# Side-chain changes in a minibinder against a Halochromatium protein

The target was a restriction endonuclease domain-containing protein from Halochromatium sp.

Target sequence: MLSDLDGDLGSVLQERFALLNQRHSFKPGDLVCWKPGLKNRRVPAYGNPAVVLEVLEAPITDGETESGSTYFREPLSLVLGLFWDREPGRGDFVAFHFDGRRFEPFEPERA

Starting binder sequence: SIEEEVRAAYRRAKPVFDRGYNNVIVELADDLFVHLRKSADGKEVYVYLLYYDKNGRFIKKKLVEVYPRR

A model of the two together, with the target as the first chain:
Amino acid sequence: MLSDLDGDLGSVLQERFALLNQRHSFKPGDLVCWKPGLKNRRVPAYGNPAVVLEVLEAPITDGETESGSTYFREPLSLVLGLFWDREPGRGDFVAFHFDGRRFEPFEPERA
Amino acid sequence: SIEEEVRAAYRRAKPVFDRGYNNVIVELADDLFVHLRKSADGKEVYVYLLYYDKNGRFIKKKLVEVYPRR
């Protein structure tokens, strides 16, 4: 643990809680990215946008298997599309399921 | 098991395929992904495991299932 952040750890925890509870209304076509500190999947990287393909009214649960998964059983409420950024298949448009509470609007530079 | 994870990934991907998207990724671990790809004619879904090392370098891609099963 980085103990040199002891005084800041409580504030960081409170900030993360507030961010997680900040609900956004997403719609297909919206650009989104990880909220700070709430990334729990390898892809996309922080700062990289993804596009909302679908918002699931009834979230699905991650993993129907018993154990062996690194994921906890979190509600997956958002289907995102992104360009795969690693080999093999770099540049392929792929879909992923995510917990929508972990995402915020991505603000590209002004069009 | 991997077999159970693959089957669950397929069930999760099917509605996405029904919406017209042909490539679905499911992350099983930081370095292990399932890639489900619907065939061009729409009759089959190929399921691959993608393995990466701790540095994010690609190790191998392994076809582990084709739906529907023969």
């Amino acid at each position: 643990m980085l103990s040199d952040l002891d005084g800041d750890l409580g504030s960081v925890l409170q900030e993360r809680f507030a961010l997680l509870n900040q609900r956004h209304s997403f719609k297909p076509g919206d650009l989104v990215c990880w909220k700070p500190g709430l990334k729990n999947r390898r892809v996309p990287a922080y700062g990289n946008p993804a596009v909302v393909l679908e918002v699931l009214e009834a979230p699905i649960t991650d993993g129907e298997t018993e154990s062996g998964s690194t994921y906890f059983r979190e509600p997956l409420s958002l289907v995102l599309g992104l360009f795969w950024d690693r080999e093999p298949g770099r540049g392929d448009f792929v879909a992923f399921h995510f917990d929508g509470r972990r995402f915020e609007p991505f603000e590209p530079e002004r069009a | 098991s991997i077999e159970e994870e693959v089957r669950a990934a397929y069930r999760r991907a099917k509605p996405v395929f029904d919406r017209g998207y042909n490539n679905v990724i499911v992350e099983l671990a930081d370095d292990l992904f399932v890639h489900l790809r619907k065939s061009a004619d729409g009759k089959e879904v190929y399921v691959y495991l993608l393995y990466y090392d701790k540095n994010g370098r690609f190790i191998k891609k392994k076809l582990v299932e084709v739906y529907p099963r023969r």

All structures and binding outcomes described here were predicted by computation, and none was measured.

## The helix and the central strands

The first mutant was E4G+F33L. In the binder, Glu4 of the helix grazed target Thr65, while Phe33 of the second strand lay against target Arg42 and Trp84. Predicted affinity fell sharply, and no reliable complex was obtained. Leucine lacks a flat aromatic face and glycine can weaken a helix, so either change could have been responsible.

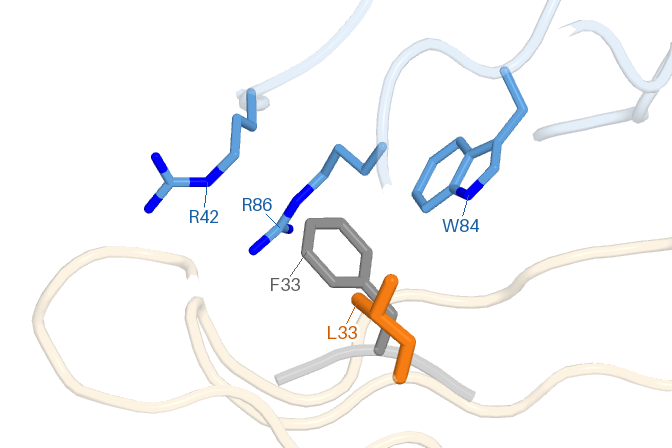
F33L beside target Arg42, Trp84 and Arg86, with the old side chain in gray, the new one in orange and target residues in blue. Here and below, any dashes link polar atoms that lie close in one sampled model; a bond that most other predictions lack is treated as absent in the text.

L36F altered a second-strand residue that had no persistent contact with the target. The mutant had much lower predicted affinity and could not be placed with confidence. Contacts do not explain this, although the larger ring may have disturbed the binder's own core.

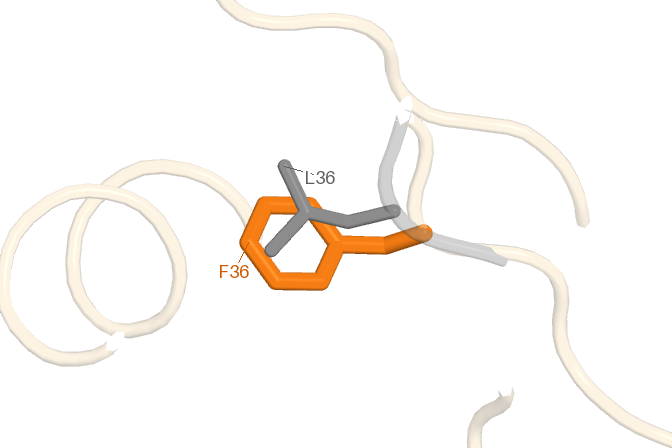
L36F, with no target residue near enough to be drawn.

Binder Asn23, on the first strand, rested against target Val94 and formed a backbone hydrogen bond with Ala95. With N23F, predicted affinity dropped steeply and the binding mode became uncertain. A bulky, rigid ring may have fitted poorly where the two backbones met.

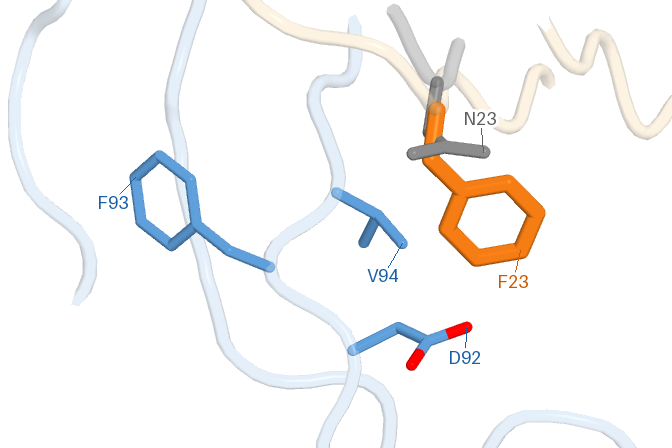
N23F near target Asp92, Phe93 and Val94.

E5W+K61A replaced binder Glu5, which touched and hydrogen-bonded to target Thr65, and fourth-strand Lys61, which brushed target Pro88. Predicted affinity was far lower, with no dependable arrangement of the chains. Tryptophan may have been too large for this polar loop contact, but its effect was not separated from that of losing the lysine.

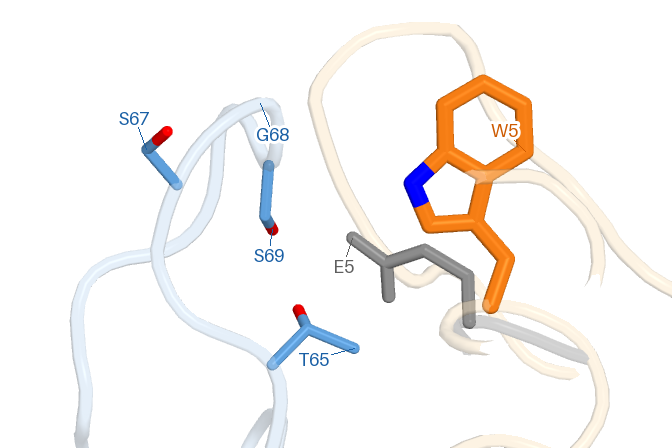
E5W laid onto the parent's pose, near target Thr65, Ser67, Gly68 and Ser69.

## The basic loop around target Arg42

E27R reversed the charge of a first-strand glutamate that lay against target Arg41 and hydrogen-bonded to the backbone of Arg42. A large fall in predicted affinity followed, and the complex was no longer well defined. The change probably removed a hydrogen-bond acceptor while pressing positive charge against an already basic loop.

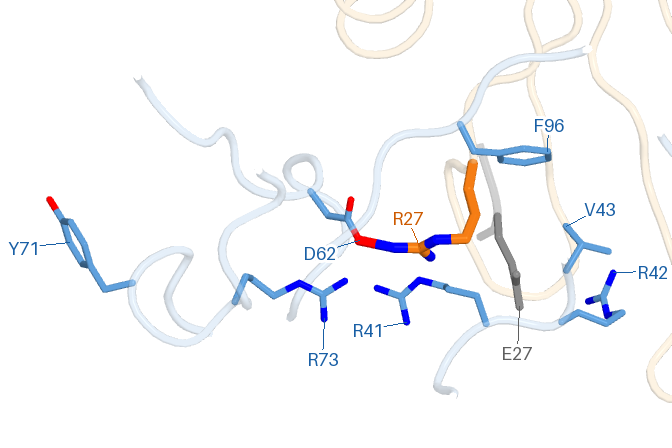
E27R among target residues including Arg41, Arg42, Val43 and Asp62.

F33G removed the binder ring that met target Arg42 and Trp84. Predicted affinity fell heavily, leaving no credible bound structure. The ring therefore appeared important in its own right, whether by covering those residues, by stabilizing a strand that glycine would loosen, or both.

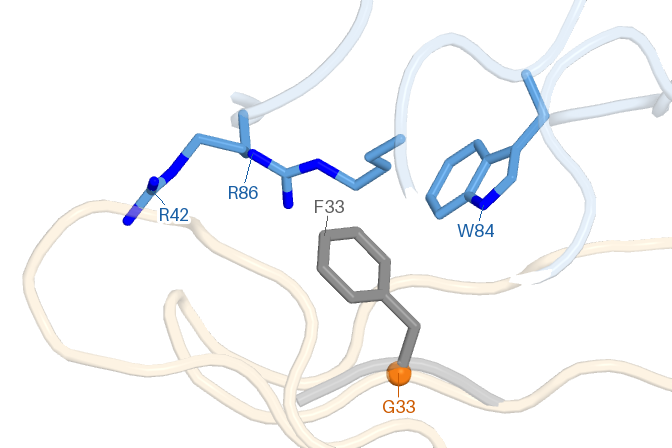
F33G laid onto the parent's pose, beside target Arg42, Trp84 and Arg86.

## The helix face and the margins of the sheet

R12L+R19K changed two arginines of the binder helix. Arg12 lay against target Ile60, Leu76 and His97 and formed a salt bridge with Asp62, while Arg19 formed one with target Glu54. Predicted affinity rose, and this mutant became the parent sequence.

Leu12 gave up the salt bridge but kept the other contacts and also reached target Tyr71 and Phe72. Binder Ala8 now met Phe72, binder Val26 met Tyr71, and Lys19 preserved the bridge to Glu54. A compact hydrophobic residue plausibly let the target's aromatic loop settle against the binder, although neither change was tested alone.

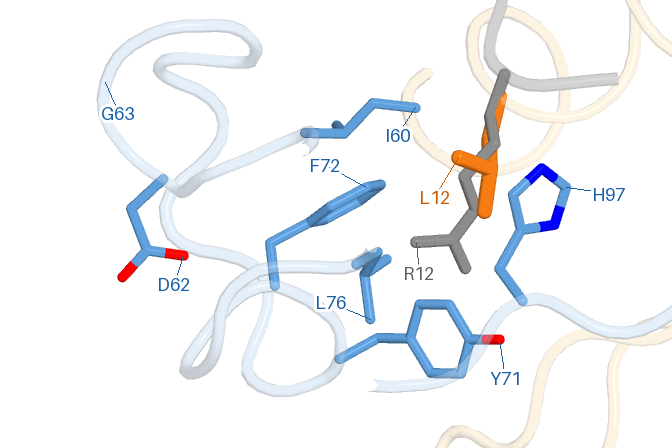
R12L among target Ile60, Asp62, Tyr71, Phe72, Leu76 and His97.

P15G replaced a proline in the binder helix that made no lasting target contact. Predicted affinity was higher, and the change joined R12L+R19K in the parent sequence. Gly15 made no lasting contact either, so the interface offered no direct explanation. Removing proline may have eased a constraint on the helix.

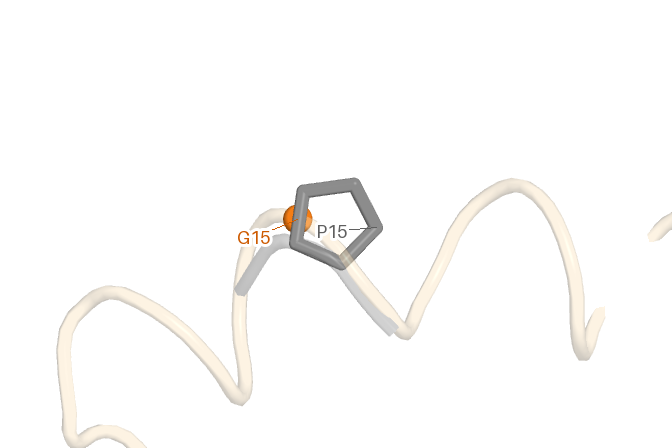
P15G, with no target residue within drawing range.

In E27V+F33M, the binder lost the glutamate that touched target Arg41 and Arg42 and bonded to the latter's backbone, along with the ring against Arg42 and Trp84. Predicted affinity was much lower, and no convincing complex emerged. Valine cannot accept a side-chain hydrogen bond and methionine is not aromatic, so both changes may have contributed.

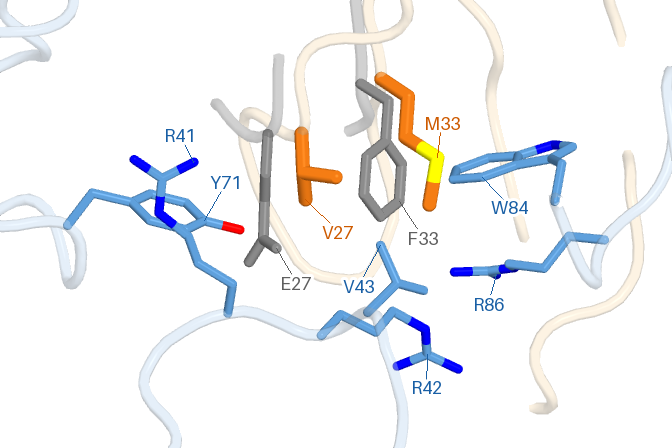
E27V+F33M near target Arg41, Arg42, Trp84 and Arg86.

V16A shortened a helix residue that only skimmed target Val79, Ala95 and His97. Predicted affinity was essentially unchanged, and the parent sequence was kept. Ala16 still grazed His97. Elsewhere, binder Glu5 gained a backbone hydrogen bond to target Tyr71, and binder Tyr21 lost contact with target Phe93. The valine's light contacts seemed dispensable.

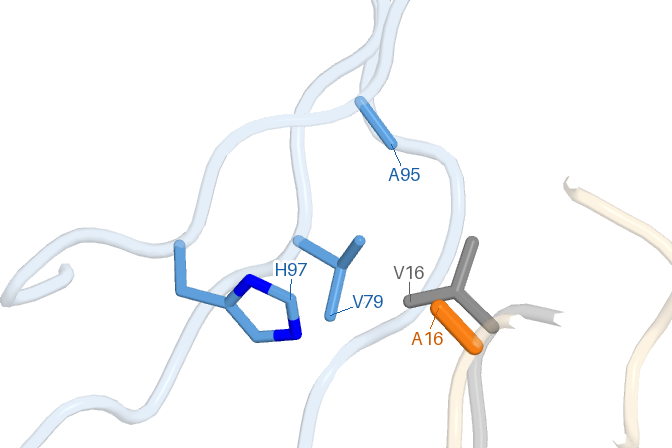
V16A facing target Val79, Ala95 and His97.

S1Y+F58I changed the binder's first residue, which had no regular target contact, and a loop phenylalanine resting on target Glu87 and Pro88. Predicted affinity fell. Tyr1 found no partner, and Ile58 retained only Pro88. Binder Leu50 also lost Pro88, although binder Phe33 gained target Arg86. Poorer coverage of this loop was the likelier cause, but F58I was not examined alone.

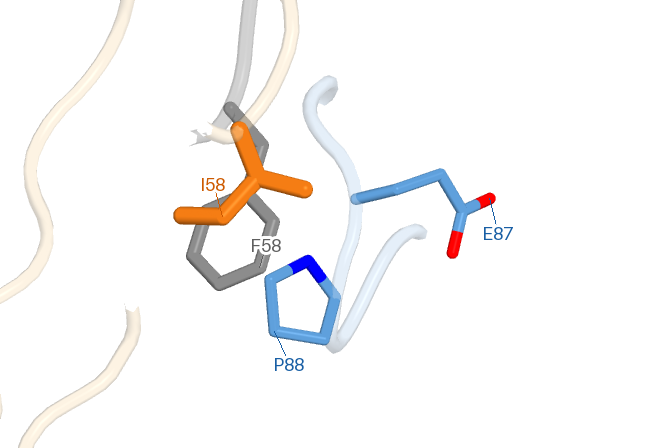
F58I beside target Glu87 and Pro88.

## The first strand and its surroundings

N23Q lengthened the binder amide that sat against target Val94, next to the backbone bond with Ala95. Predicted affinity stayed about level, and the change was not adopted. Gln23 kept both interactions and added a hydrogen bond to target Asp92. A flexible polar residue apparently fitted where phenylalanine had not, though the new bond brought no clear benefit.

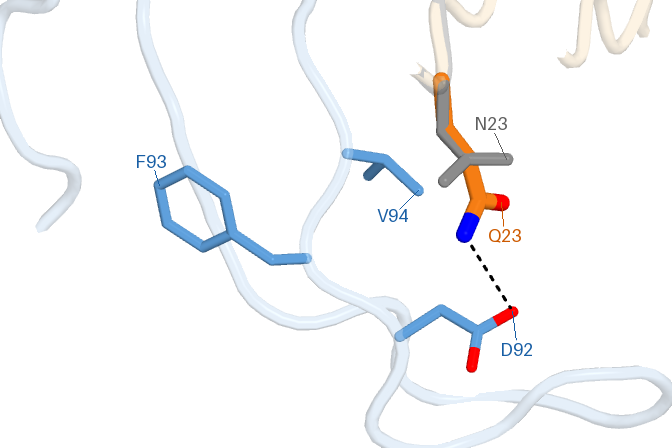
N23Q near target Asp92, Phe93 and Val94.

Y21W enlarged a binder loop residue that lay on target Leu53 and Phe93. There was little difference in predicted affinity, so the parent sequence retained tyrosine. Trp21 touched the same residues, suggesting that either ring could cover this hydrophobic patch.

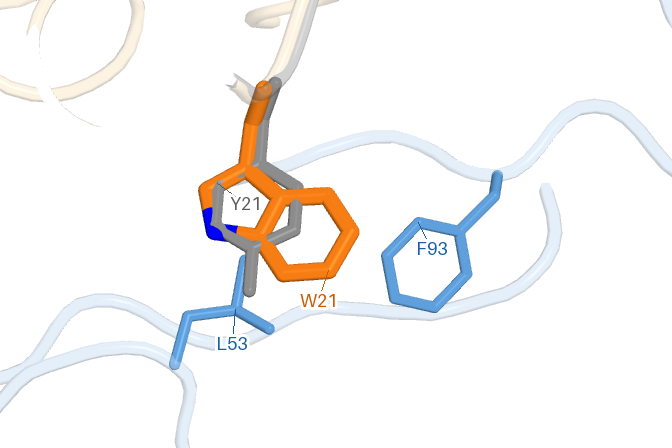
Y21W against target Leu53 and Phe93.

K19H replaced a helix lysine that, in the current parent sequence, made only slight contact with target Glu54. Predicted affinity fell a long way, and the binder's position became unreliable. So light a contact hardly explains the result. Histidine is shorter than lysine or arginine and mostly uncharged, however, and may have complemented the glutamate poorly.

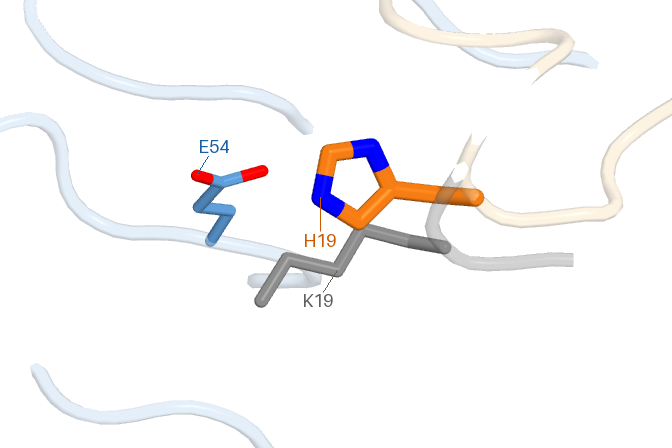
K19H near target Glu54.

L12W+V16A altered binder Leu12, nestled among target Ile60, Tyr71, Phe72, Leu76 and His97, and binder Val16, which lightly touched target Val79, Ala95 and His97. Far lower predicted affinity resulted, without a trustworthy complex. Because V16A alone had been neutral, tryptophan was the probable cause, perhaps by overfilling the pocket.

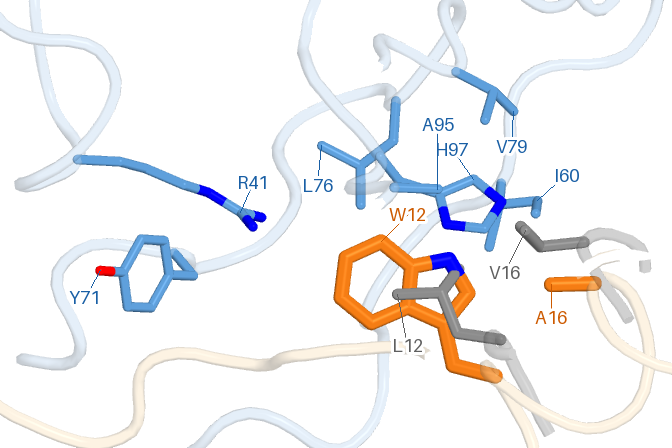
L12W+V16A among target residues including Ile60, Tyr71, Leu76, Val79 and His97.

## The contacts around target Trp84 and His97

Y52N+N55E changed third-strand Tyr52, which contacted target Trp84 and Arg86 and hydrogen-bonded to the Glu87 backbone, and binder loop residue Asn55, which had no consistent partner. Predicted affinity declined sharply, and the bound arrangement was unresolved. Asparagine probably could not match the tyrosine's reach or surface, though an effect of Glu55 could not be excluded.

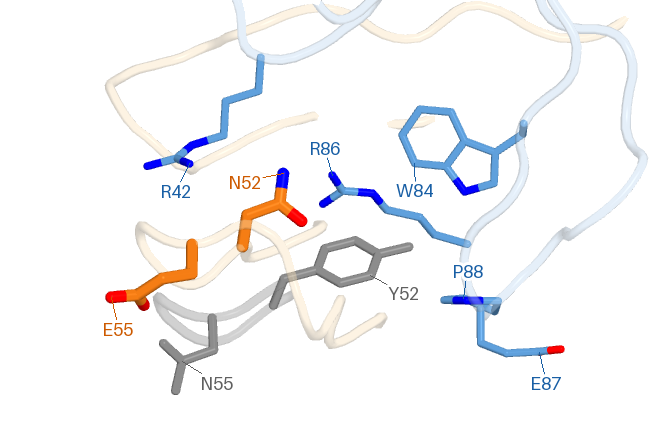
Y52N+N55E near target Arg42, Trp84, Arg86, Glu87 and Pro88.

L12R+N23A restored arginine in place of the binder leucine among target Ile60, Tyr71, Phe72, Leu76 and His97, and trimmed the asparagine beside target Val94 and Ala95. Predicted affinity was far below that of the parent sequence, and no firm placement was found. Arg12 had been tolerated in the starting binder, so its return seemed an incomplete explanation. Reduced contact with Val94 may have compounded a poorer fit in the pocket.

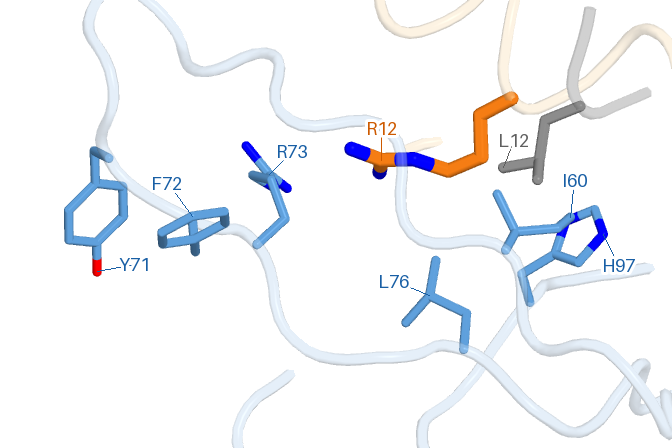
L12R among target Ile60, Tyr71, Phe72, Arg73, Leu76 and His97.

I25M changed a first-strand residue that lay against target Trp84, Val94 and Phe96 and shared a backbone hydrogen bond with Ala95. Predicted affinity rose, and the mutant became the parent sequence. Met25 lost Val94 but kept the aromatic contacts and the backbone bond, while binder Phe33 newly reached Phe96. The flexible, unbranched side chain may have allowed the surrounding rings to fit together more closely.

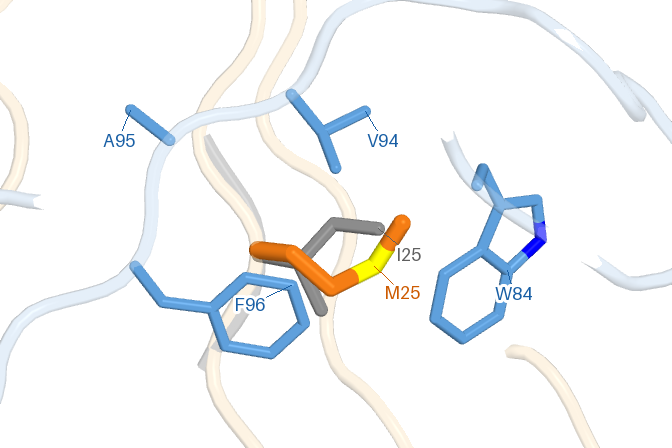
I25M beside target Trp84, Val94, Ala95 and Phe96.

G56E added an acid at a binder loop position in marginal contact with target Arg86. Predicted affinity remained much the same, and the change was not carried forward. Glu56 formed salt bridges with target Arg42 and Arg86. Binder Asp30 gained contact with Arg42 and binder Glu5 bonded to the backbone of target Ser69, but binder Phe33 lost Arg42. That loss, or the cost of removing a loop glycine, may have offset the new interactions.

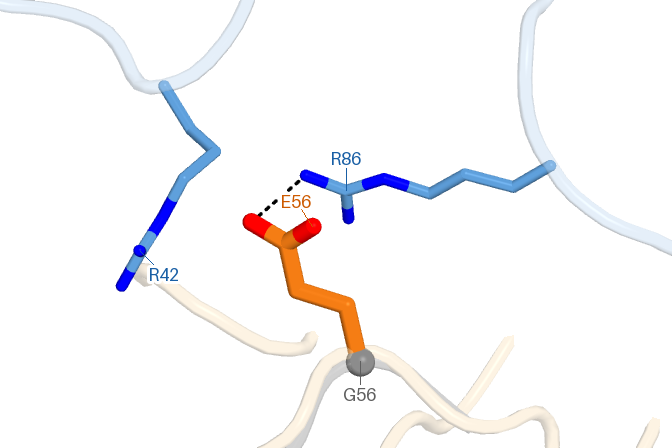
G56E near target Arg42 and Arg86.

## The interface as a whole

The best design carried R12L+P15G+R19K+I25M. Its predicted affinity was far higher than that of the starting binder, and its interface was modelled with confidence.

Final binder sequence: SIEEEVRAAYRLAKGVFDKGYNNVMVELADDLFVHLRKSADGKEVYVYLLYYDKNGRFIKKKLVEVYPRR

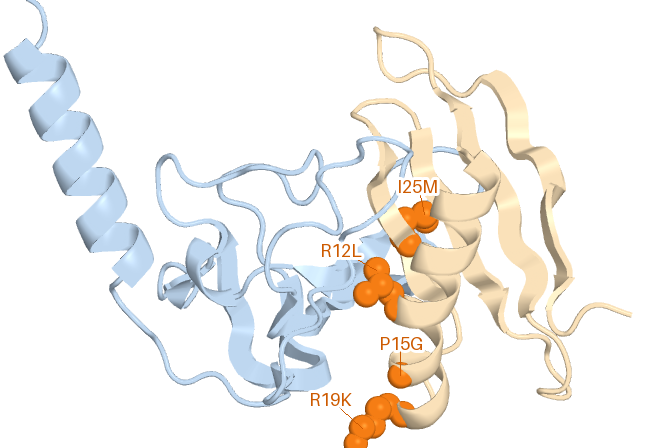
The final complex, with the target in pale blue, the binder in pale orange and side chains differing from the start as orange spheres.

The predictions favored a binder strand paired with the backbone of target Ala95 through positions 23 and 25. Asparagine or glutamine suited position 23, and methionine was preferred to isoleucine at position 25, against target Trp84 and Phe96. On the helix, the favored combination placed leucine at position 12, in the pocket bordered by target Ile60, Tyr71, Phe72, Leu76 and His97, with glycine rather than proline at 15 and a long basic residue at 19, near target Glu54.

The target's basic loop appeared to call for an acid at binder position 27. Aromatic residues were favored at 33, against target Arg42 and Trp84, and, on the evidence of paired changes, at 52 and 58, along the target loop from Arg86 to Pro88. Binder position 21 accepted tyrosine or tryptophan, 16 accepted alanine, and 56 accepted glutamate, all without predicted gain.

The predictions argued against tryptophan at binder position 12, histidine at 19, phenylalanine at 23 or 36, positive charge at 27 and removal of the ring at 33. They favored close-fitting hydrophobic contacts around the paired strand over added bulk or extra polar bonds at the rim.